# Mutating a minibinder against cytochrome c

The target was a cytochrome c from Gammaproteobacteria, possibly a single domain of the full protein. Its binding site was mostly helical and mixed hydrophobic, polar and charged side chains.

Target sequence: MRKYQRFGIIALTCFIASCTSLHATDQDIEREQHAQVKQHSKGLNLDASLRQLLREEMQAIQTGMMSLIPAIASGDWDKVASIGKQMQGSYIMKQKLTAEQRHALHGSLPAEFIKRDQAFHQDAGMLAHAAEMGHPDIVNFYLYKLTTACVECHTEFAAQRFPNLVLKQESAHHH

Starting sequence of the 78-residue minibinder: GLADRGGRPPTPAEKEELKALMKRFLEDALDMEVQKLEDDAETGETDDTPEERARKARAAARQYDRIQAFFEEFVDAQ

The two are predicted to dock like this:
């Protein structure tokens, strides 16, 4: 329960509370937003080389996701399948890692991160398979799953990079 | 097939066809996964016992059942 709700009611007897609400500073908004991001962020504790490998994988996935939309929209199902296979194979846990890097990665990544990463690459393979089988509605379903997976993983582990995923959105209320 | 909708929402009959299509798609995917488990054991890519392969196959089947249930909700929301 927010304590400000009761103080807001008390201040309603004075226009100062209304002026204070109207003059809430950008600094106060940014401070609240930073606190929300910190509350949701778990962060990943990776050394520099492992962090670079993760960035490269995210870049490859971003390129694949950006390419999917025009391929699906134009019905180029061979290209859709090819993109899905590329994203399926673009997997940090399957890259050539030294034994030391693999050990450090397993110790540095939360189990939930690994589970989400594996599920994403599996879903990319299923999207490719649906395209190969000629099932456009199933391709669209897996596109939905892939974009949802991006949002969920980034919300849990990358909120500092993507703060809008954890910030409360005001819905416009119209009669 | 179902594609003659021209972008309109599916009818109740088309929704049932999509659910059945997805079920067959996932059954096919499970069969492929089971075959891969058996092939990997034959080639020595894994040292899984037959019991471990059966457990993995059952886990995959449960995952596909959850995917089917979610797909049905996704379709019903259309």
């Amino acid at each position: 329960m927010r304590k400000y709700q009761r103080f807001g009611i008390i201040a309603l007897t004075c226009f100062i509370a209304s002026c204070t609400s109207l003059h809430a500073t950008d600094q106060d908004i940014e401070r609240e937003q930073h606190a929300q991001v910190k509350q949701h962020s778990k962060g990943l504790n990776l050394d520099a080389s492992l962090r670079q490998l993760l960035r490269e994988e995210m870049q490859a996935i971003q390129t694949g996701m950006m390419s999917l939309i025009p391929a699906i929209a134009s019905g180029d199902w061979d290209k859709v399948a090819s993109i899905g296979k590329q994203m399926q194979g673009s997997y940090i846990m399957k890259q050539k890692l030294t034994a030391e890097q693999r050990h450090a990665l397993h110790g540095s990544l939360p189990a939930e991160f690994i589970k989400r990463d594996q599920a994403f690459h599996q879903d990319a393979g299923m999207l490719a398979h649906a395209a190969e089988m000629g099932h456009p509605d199933i391709v669209n379903f897996y596109l939905y799953k892939l974009t949802t997976a991006c949002v969920e993983c980034h919300t849990e582990f990358a909120a500092q990079r993507f703060p809008n995923l954890v910030l409360k959105q005001e819905s416009a209320h119209h009669h | 097939g179902l594609a003659d909708r021209g972008g309109r929402p599916p009818t109740p009959a088309e929704k049932e066809e999509l659910k059945a299509l997805m079920k067959r798609f996932l059954e096919d995917a499970l069969d492929m996964e089971v075959q891969k488990l058996e092939d990997d054991a034959e080639t020595g890519e894994t040292d899984d016992t037959p019991e471990e392969r059966a457990r993995k196959a059952r886990a995959a089947a449960r995952q596909y059942d959850r995917i089917q249930a979610f797909f049905e909700e996704f379709v019903d929301a259309q």

The site lay between Q122 and K145 of the target, and the binder faced it with two helices and a loop. All structures and binding effects described here were computed, and none was measured. Each mutant was made from the baseline, meaning the best design up to that point, and compared with it.

1. The first mutation was F to E at position 70, in binder helix 2, where the phenylalanine had rested against target F141 and Y144. The mutant was a better predicted binder and became the baseline. The glutamate still touched F141 and formed a salt bridge with target K145, while binder F71 gained contact with target I138. The charge pair probably outweighed the lost aromatic contact with Y144.

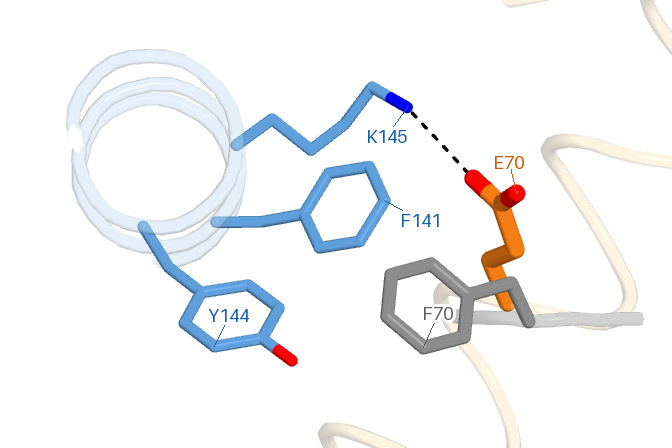
F to E at position 70, with the old side chain in gray, the new one in orange, and target F141, Y144 and K145 in blue. Only one of the repeated predictions is pictured each time, with dashes for its possible hydrogen bonds; the text follows the consensus of the predictions, so the two can differ.

2. In helix 1, M to H at position 32 replaced a methionine that lay against target H129. The ranking hardly moved, and the baseline stayed. The histidine made no stable contact with the target, suggesting that the methionine had contributed little.

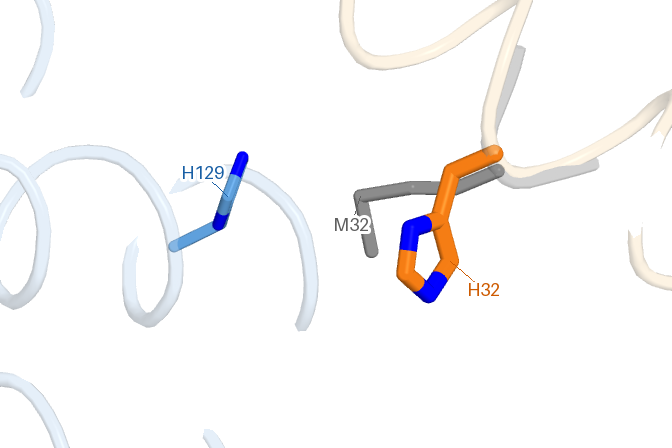
M to H at position 32, with target H129.

3. The mutation M to L at position 22 altered a helix 1 residue nestled among target I138, F141 and Y142. This mutant ranked far worse and was dropped. No reliable bound structure emerged, so its contacts could not explain the result. Leucine is also hydrophobic, but its branched shape may have fitted badly where flexible methionine could adapt.

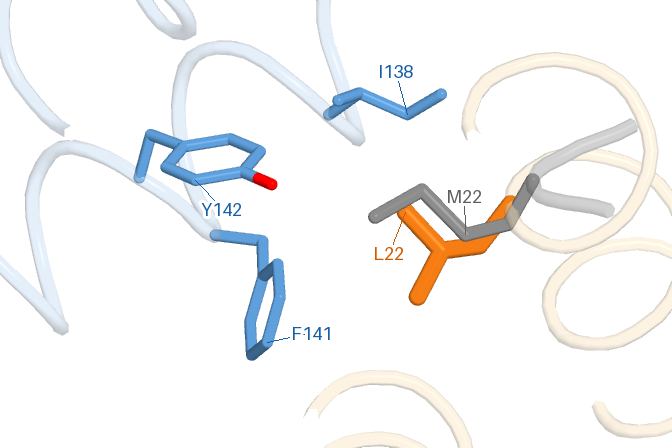
M to L at position 22, with target I138, F141 and Y142.

4. With E to R at position 70, the residue touching target F141 and paired with K145 had its charge reversed. The result was a poorer predicted binder, so glutamate stayed. Arginine still reached F141 but put a positive charge near K145, probably turning attraction into repulsion.

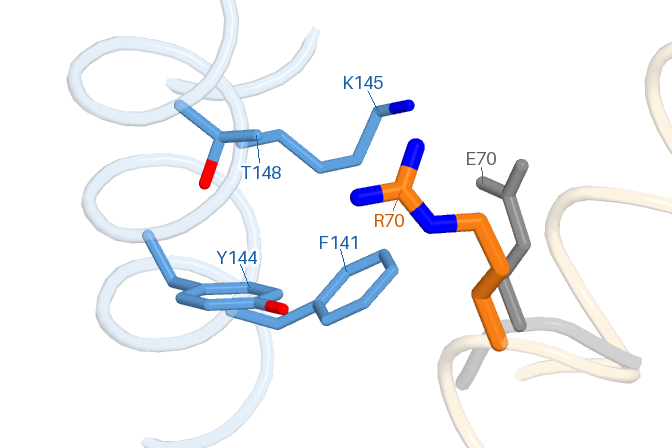
E to R at position 70, with target F141, Y144, K145 and T148.

5. Next came Y to R at position 64, in helix 2, where the tyrosine only grazed target Q122 and M126. Predicted binding was essentially unchanged, and tyrosine was retained. The arginine found no lasting partner, and the light contacts it gave up had apparently mattered little.

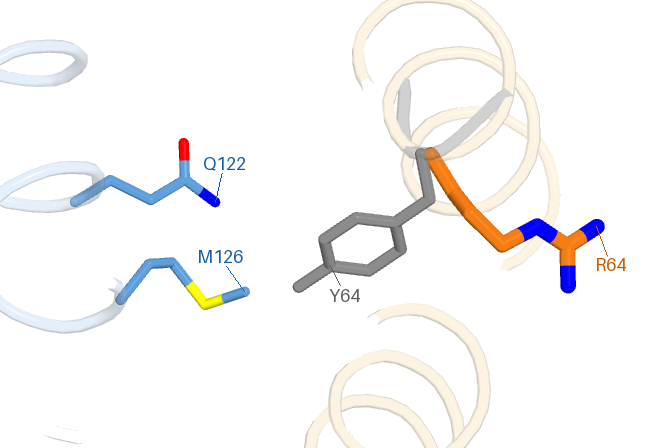
Y to R at position 64, with target Q122 and M126.

6. M to Q at position 22 put a polar side chain of similar length in place of the methionine against target I138, F141 and Y142. The mutant ranked worse and was set aside. Glutamine kept the I138 contact and hydrogen-bonded to Y142, which binder F25 now also touched, but it lost F141. The hydrogen bond probably did not repay the cost of burying an amide among hydrophobic groups.

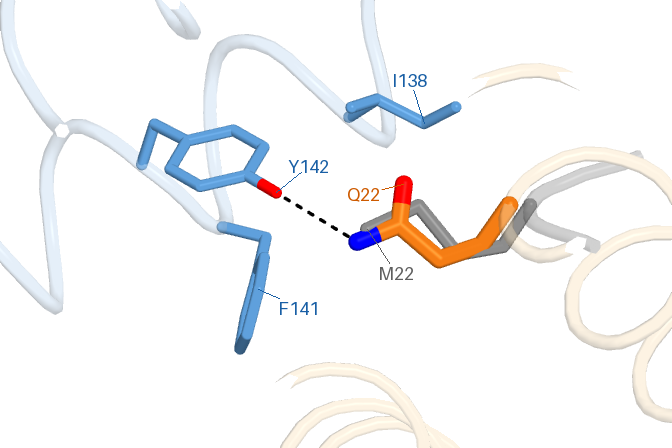
M to Q at position 22, with target I138, F141 and Y142.

7. In helix 2, F to W at position 71 enlarged a ring that sat against target I138 and F141. This gave a poorer predicted binder, which was not kept. Tryptophan held both contacts and added target D137, but binder L21 lost target H135 and binder M22 lost target Y142. The bulkier ring may have nudged helix 1 out of its close fit.

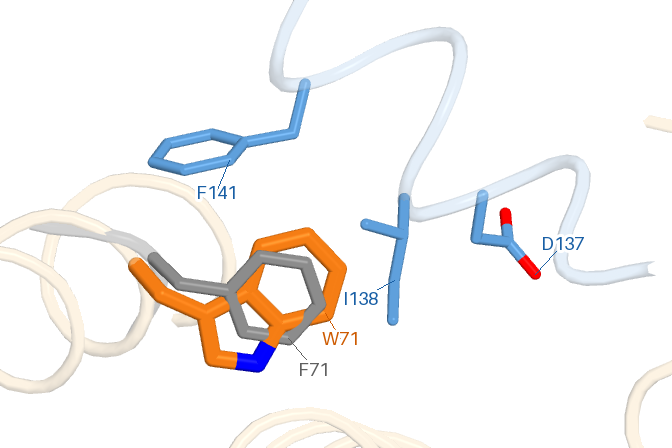
F to W at position 71, with target D137, I138 and F141.

8. M to S at position 32 shortened the side chain that leaned on target H129. The mutant ranked about level with the baseline and did not replace it. Like histidine, serine made no persistent contact, further evidence that this position carried little of the interface.

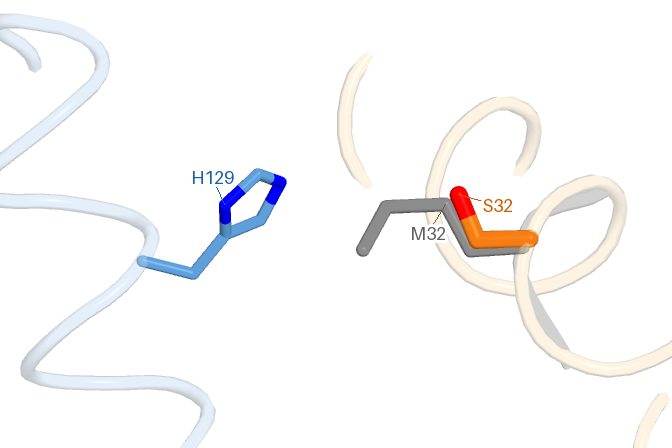
M to S at position 32, with target H129.

9. One turn away in helix 1, D to S at position 28 replaced an aspartate hydrogen-bonded to target H129. Predicted binding stayed much the same, and aspartate remained. Serine only brushed H129, so the bond appeared dispensable, perhaps because water could satisfy the histidine about as well.

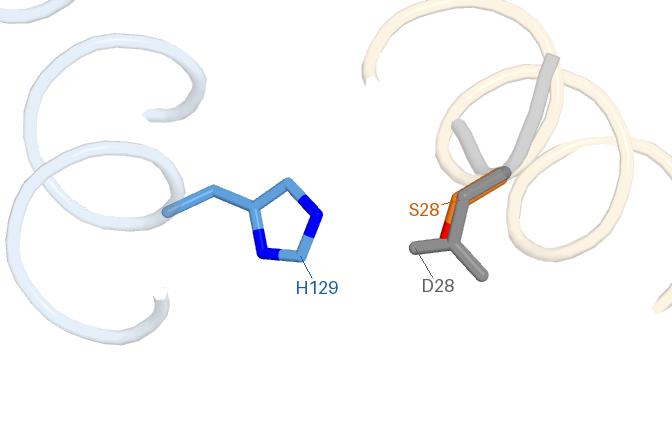
D to S at position 28, with target H129.

10. L to W at position 21 introduced a large ring into helix 1, where leucine had met target H135 and I138. The mutant was a far poorer predicted binder and was discarded. It could not be placed on the target with confidence, leaving the cause uncertain, although tryptophan may simply have been too large for the space.

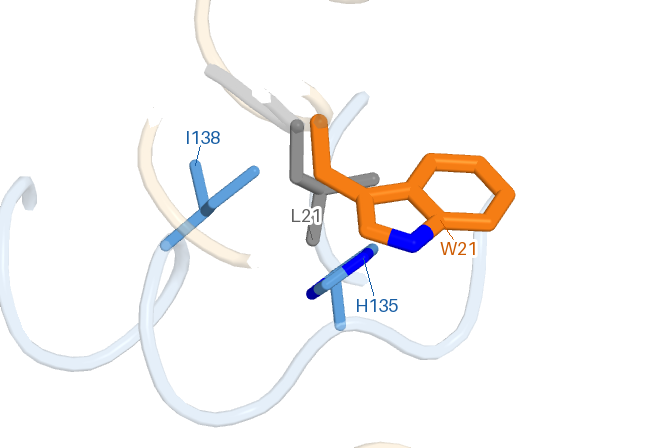
L to W at position 21, with target H135 and I138.

11. The mutation I to L at position 67 moved the branch point of a helix 2 side chain that touched target F141. It made no appreciable difference to the ranking, and the baseline stood. Leucine contacted both F141 and target K145, but a nonpolar group presumably gained little from lying beside the lysine.

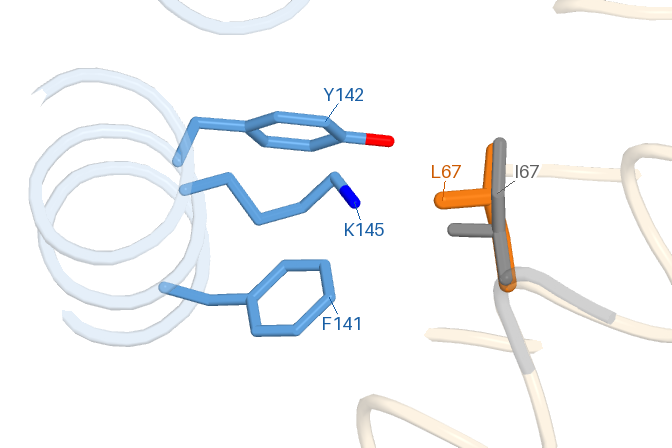
I to L at position 67, with target F141, Y142 and K145.

12. F to M at position 71 exchanged the ring against target I138 and F141 for a flexible chain. The mutant ranked worse, so phenylalanine stayed. Methionine kept only F141, although binder F25 picked up target Y142. Taken with the tryptophan mutant, this suggested that phenylalanine had the size and shape to span I138 and F141 without disturbing its neighbors.

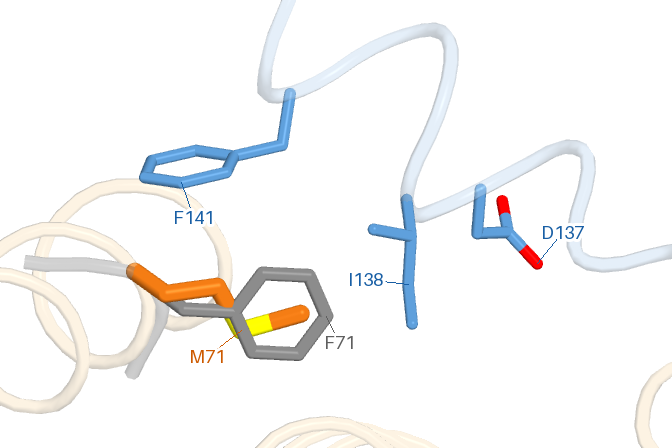
F to M at position 71, with target D137, I138 and F141.

13. With L to H at position 21, a polar ring replaced the leucine against target H135 and I138. A poorer predicted binder resulted, and leucine was retained. The histidine lost H135 and scarcely reached I138. Both mutants at this position pointed to a preference for a compact hydrophobic side chain.

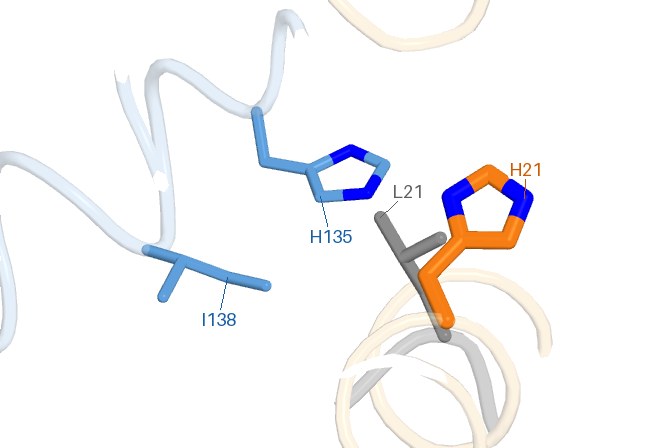
L to H at position 21, with target H135 and I138.

14. At the start of the binder's opening loop, G to M at position 1 replaced a glycine in glancing contact with target D137. The ranking was about the same, and the mutation was not carried forward. Methionine did not settle against the target, plausibly because the chain end was mobile.

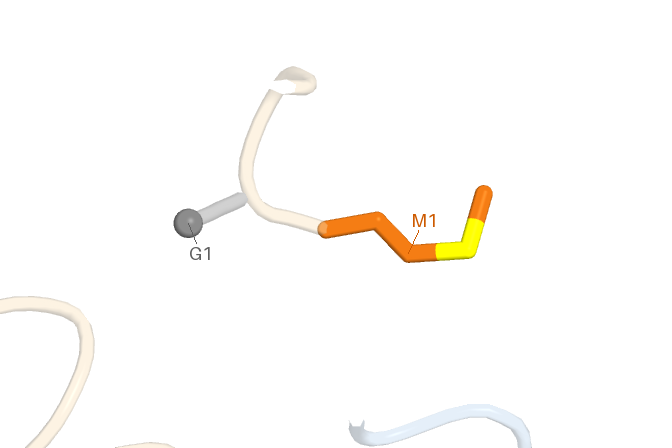
G to M at position 1, with the old binder laid onto the new pose and no target residue near enough to draw.

15. D to Y at position 28 put an aromatic ring where aspartate had hydrogen-bonded to target H129. This mutant ranked worse and was dropped. The tyrosine and binder F25 both met target M133, while H129 lost its hydrogen bond and its contact with binder M32. Each of those losses had been tolerated separately, so the cost may have come from their combination or from a shift forced by the larger ring.

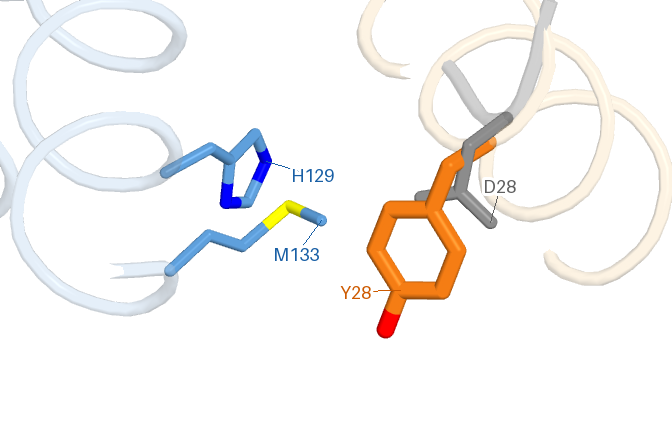
D to Y at position 28, with target H129 and M133.

16. I to D at position 67 placed a negative charge where isoleucine had touched target F141. The mutant was a far better predicted binder and became the baseline. Aspartate formed a salt bridge with target K145 and lay against target Y142, hydrogen-bonding to it, while binder Y64 settled onto target M126. Since leucine had changed little here, the new polar interactions were the likely source of the gain, apparently outweighing any repulsion from nearby target D123.

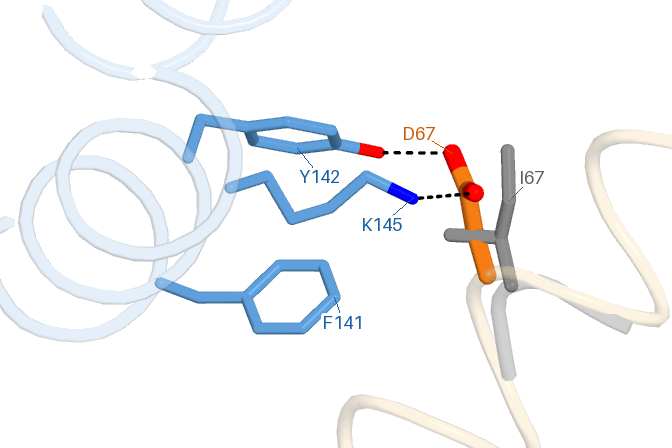
I to D at position 67, with target F141, Y142 and K145.

The best design combined F to E at position 70 with I to D at position 67. It ranked far better than the starting design, and its interface was predicted with confidence.

Final sequence: GLADRGGRPPTPAEKEELKALMKRFLEDALDMEVQKLEDDAETGETDDTPEERARKARAAARQYDRDQAEFEEFVDAQ

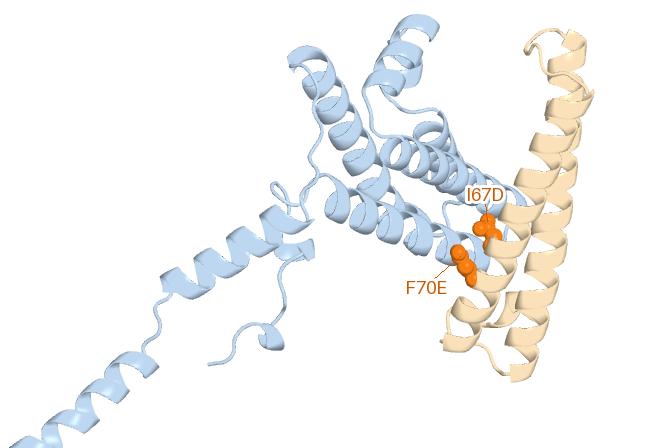
The final complex, with the target in pale blue, the binder in pale orange, and the mutated side chains D67 and E70 as orange spheres.

Overall, the predictions favored a closely fitted hydrophobic core over target I138, F141 and Y142. On the binder, that meant compact leucine at position 21, flexible methionine at 22 and phenylalanine at 71. Binder F25 and F74 extended this surface, and R5 paired with target D137, although none of these was mutated. Beside the core, the predictions favored acidic residues at binder positions 67 and 70, both pairing with target K145, with D67 also hydrogen-bonding to target Y142.

Binder positions 1, 32 and 64 tolerated the substitutions tried, and position 28 accepted a small polar residue. The predictions disfavored extra bulk at positions 21, 28 and 71, polar groups at 21 and 22, branched leucine at 22, loss of the ring at 71, and a positive charge facing target K145.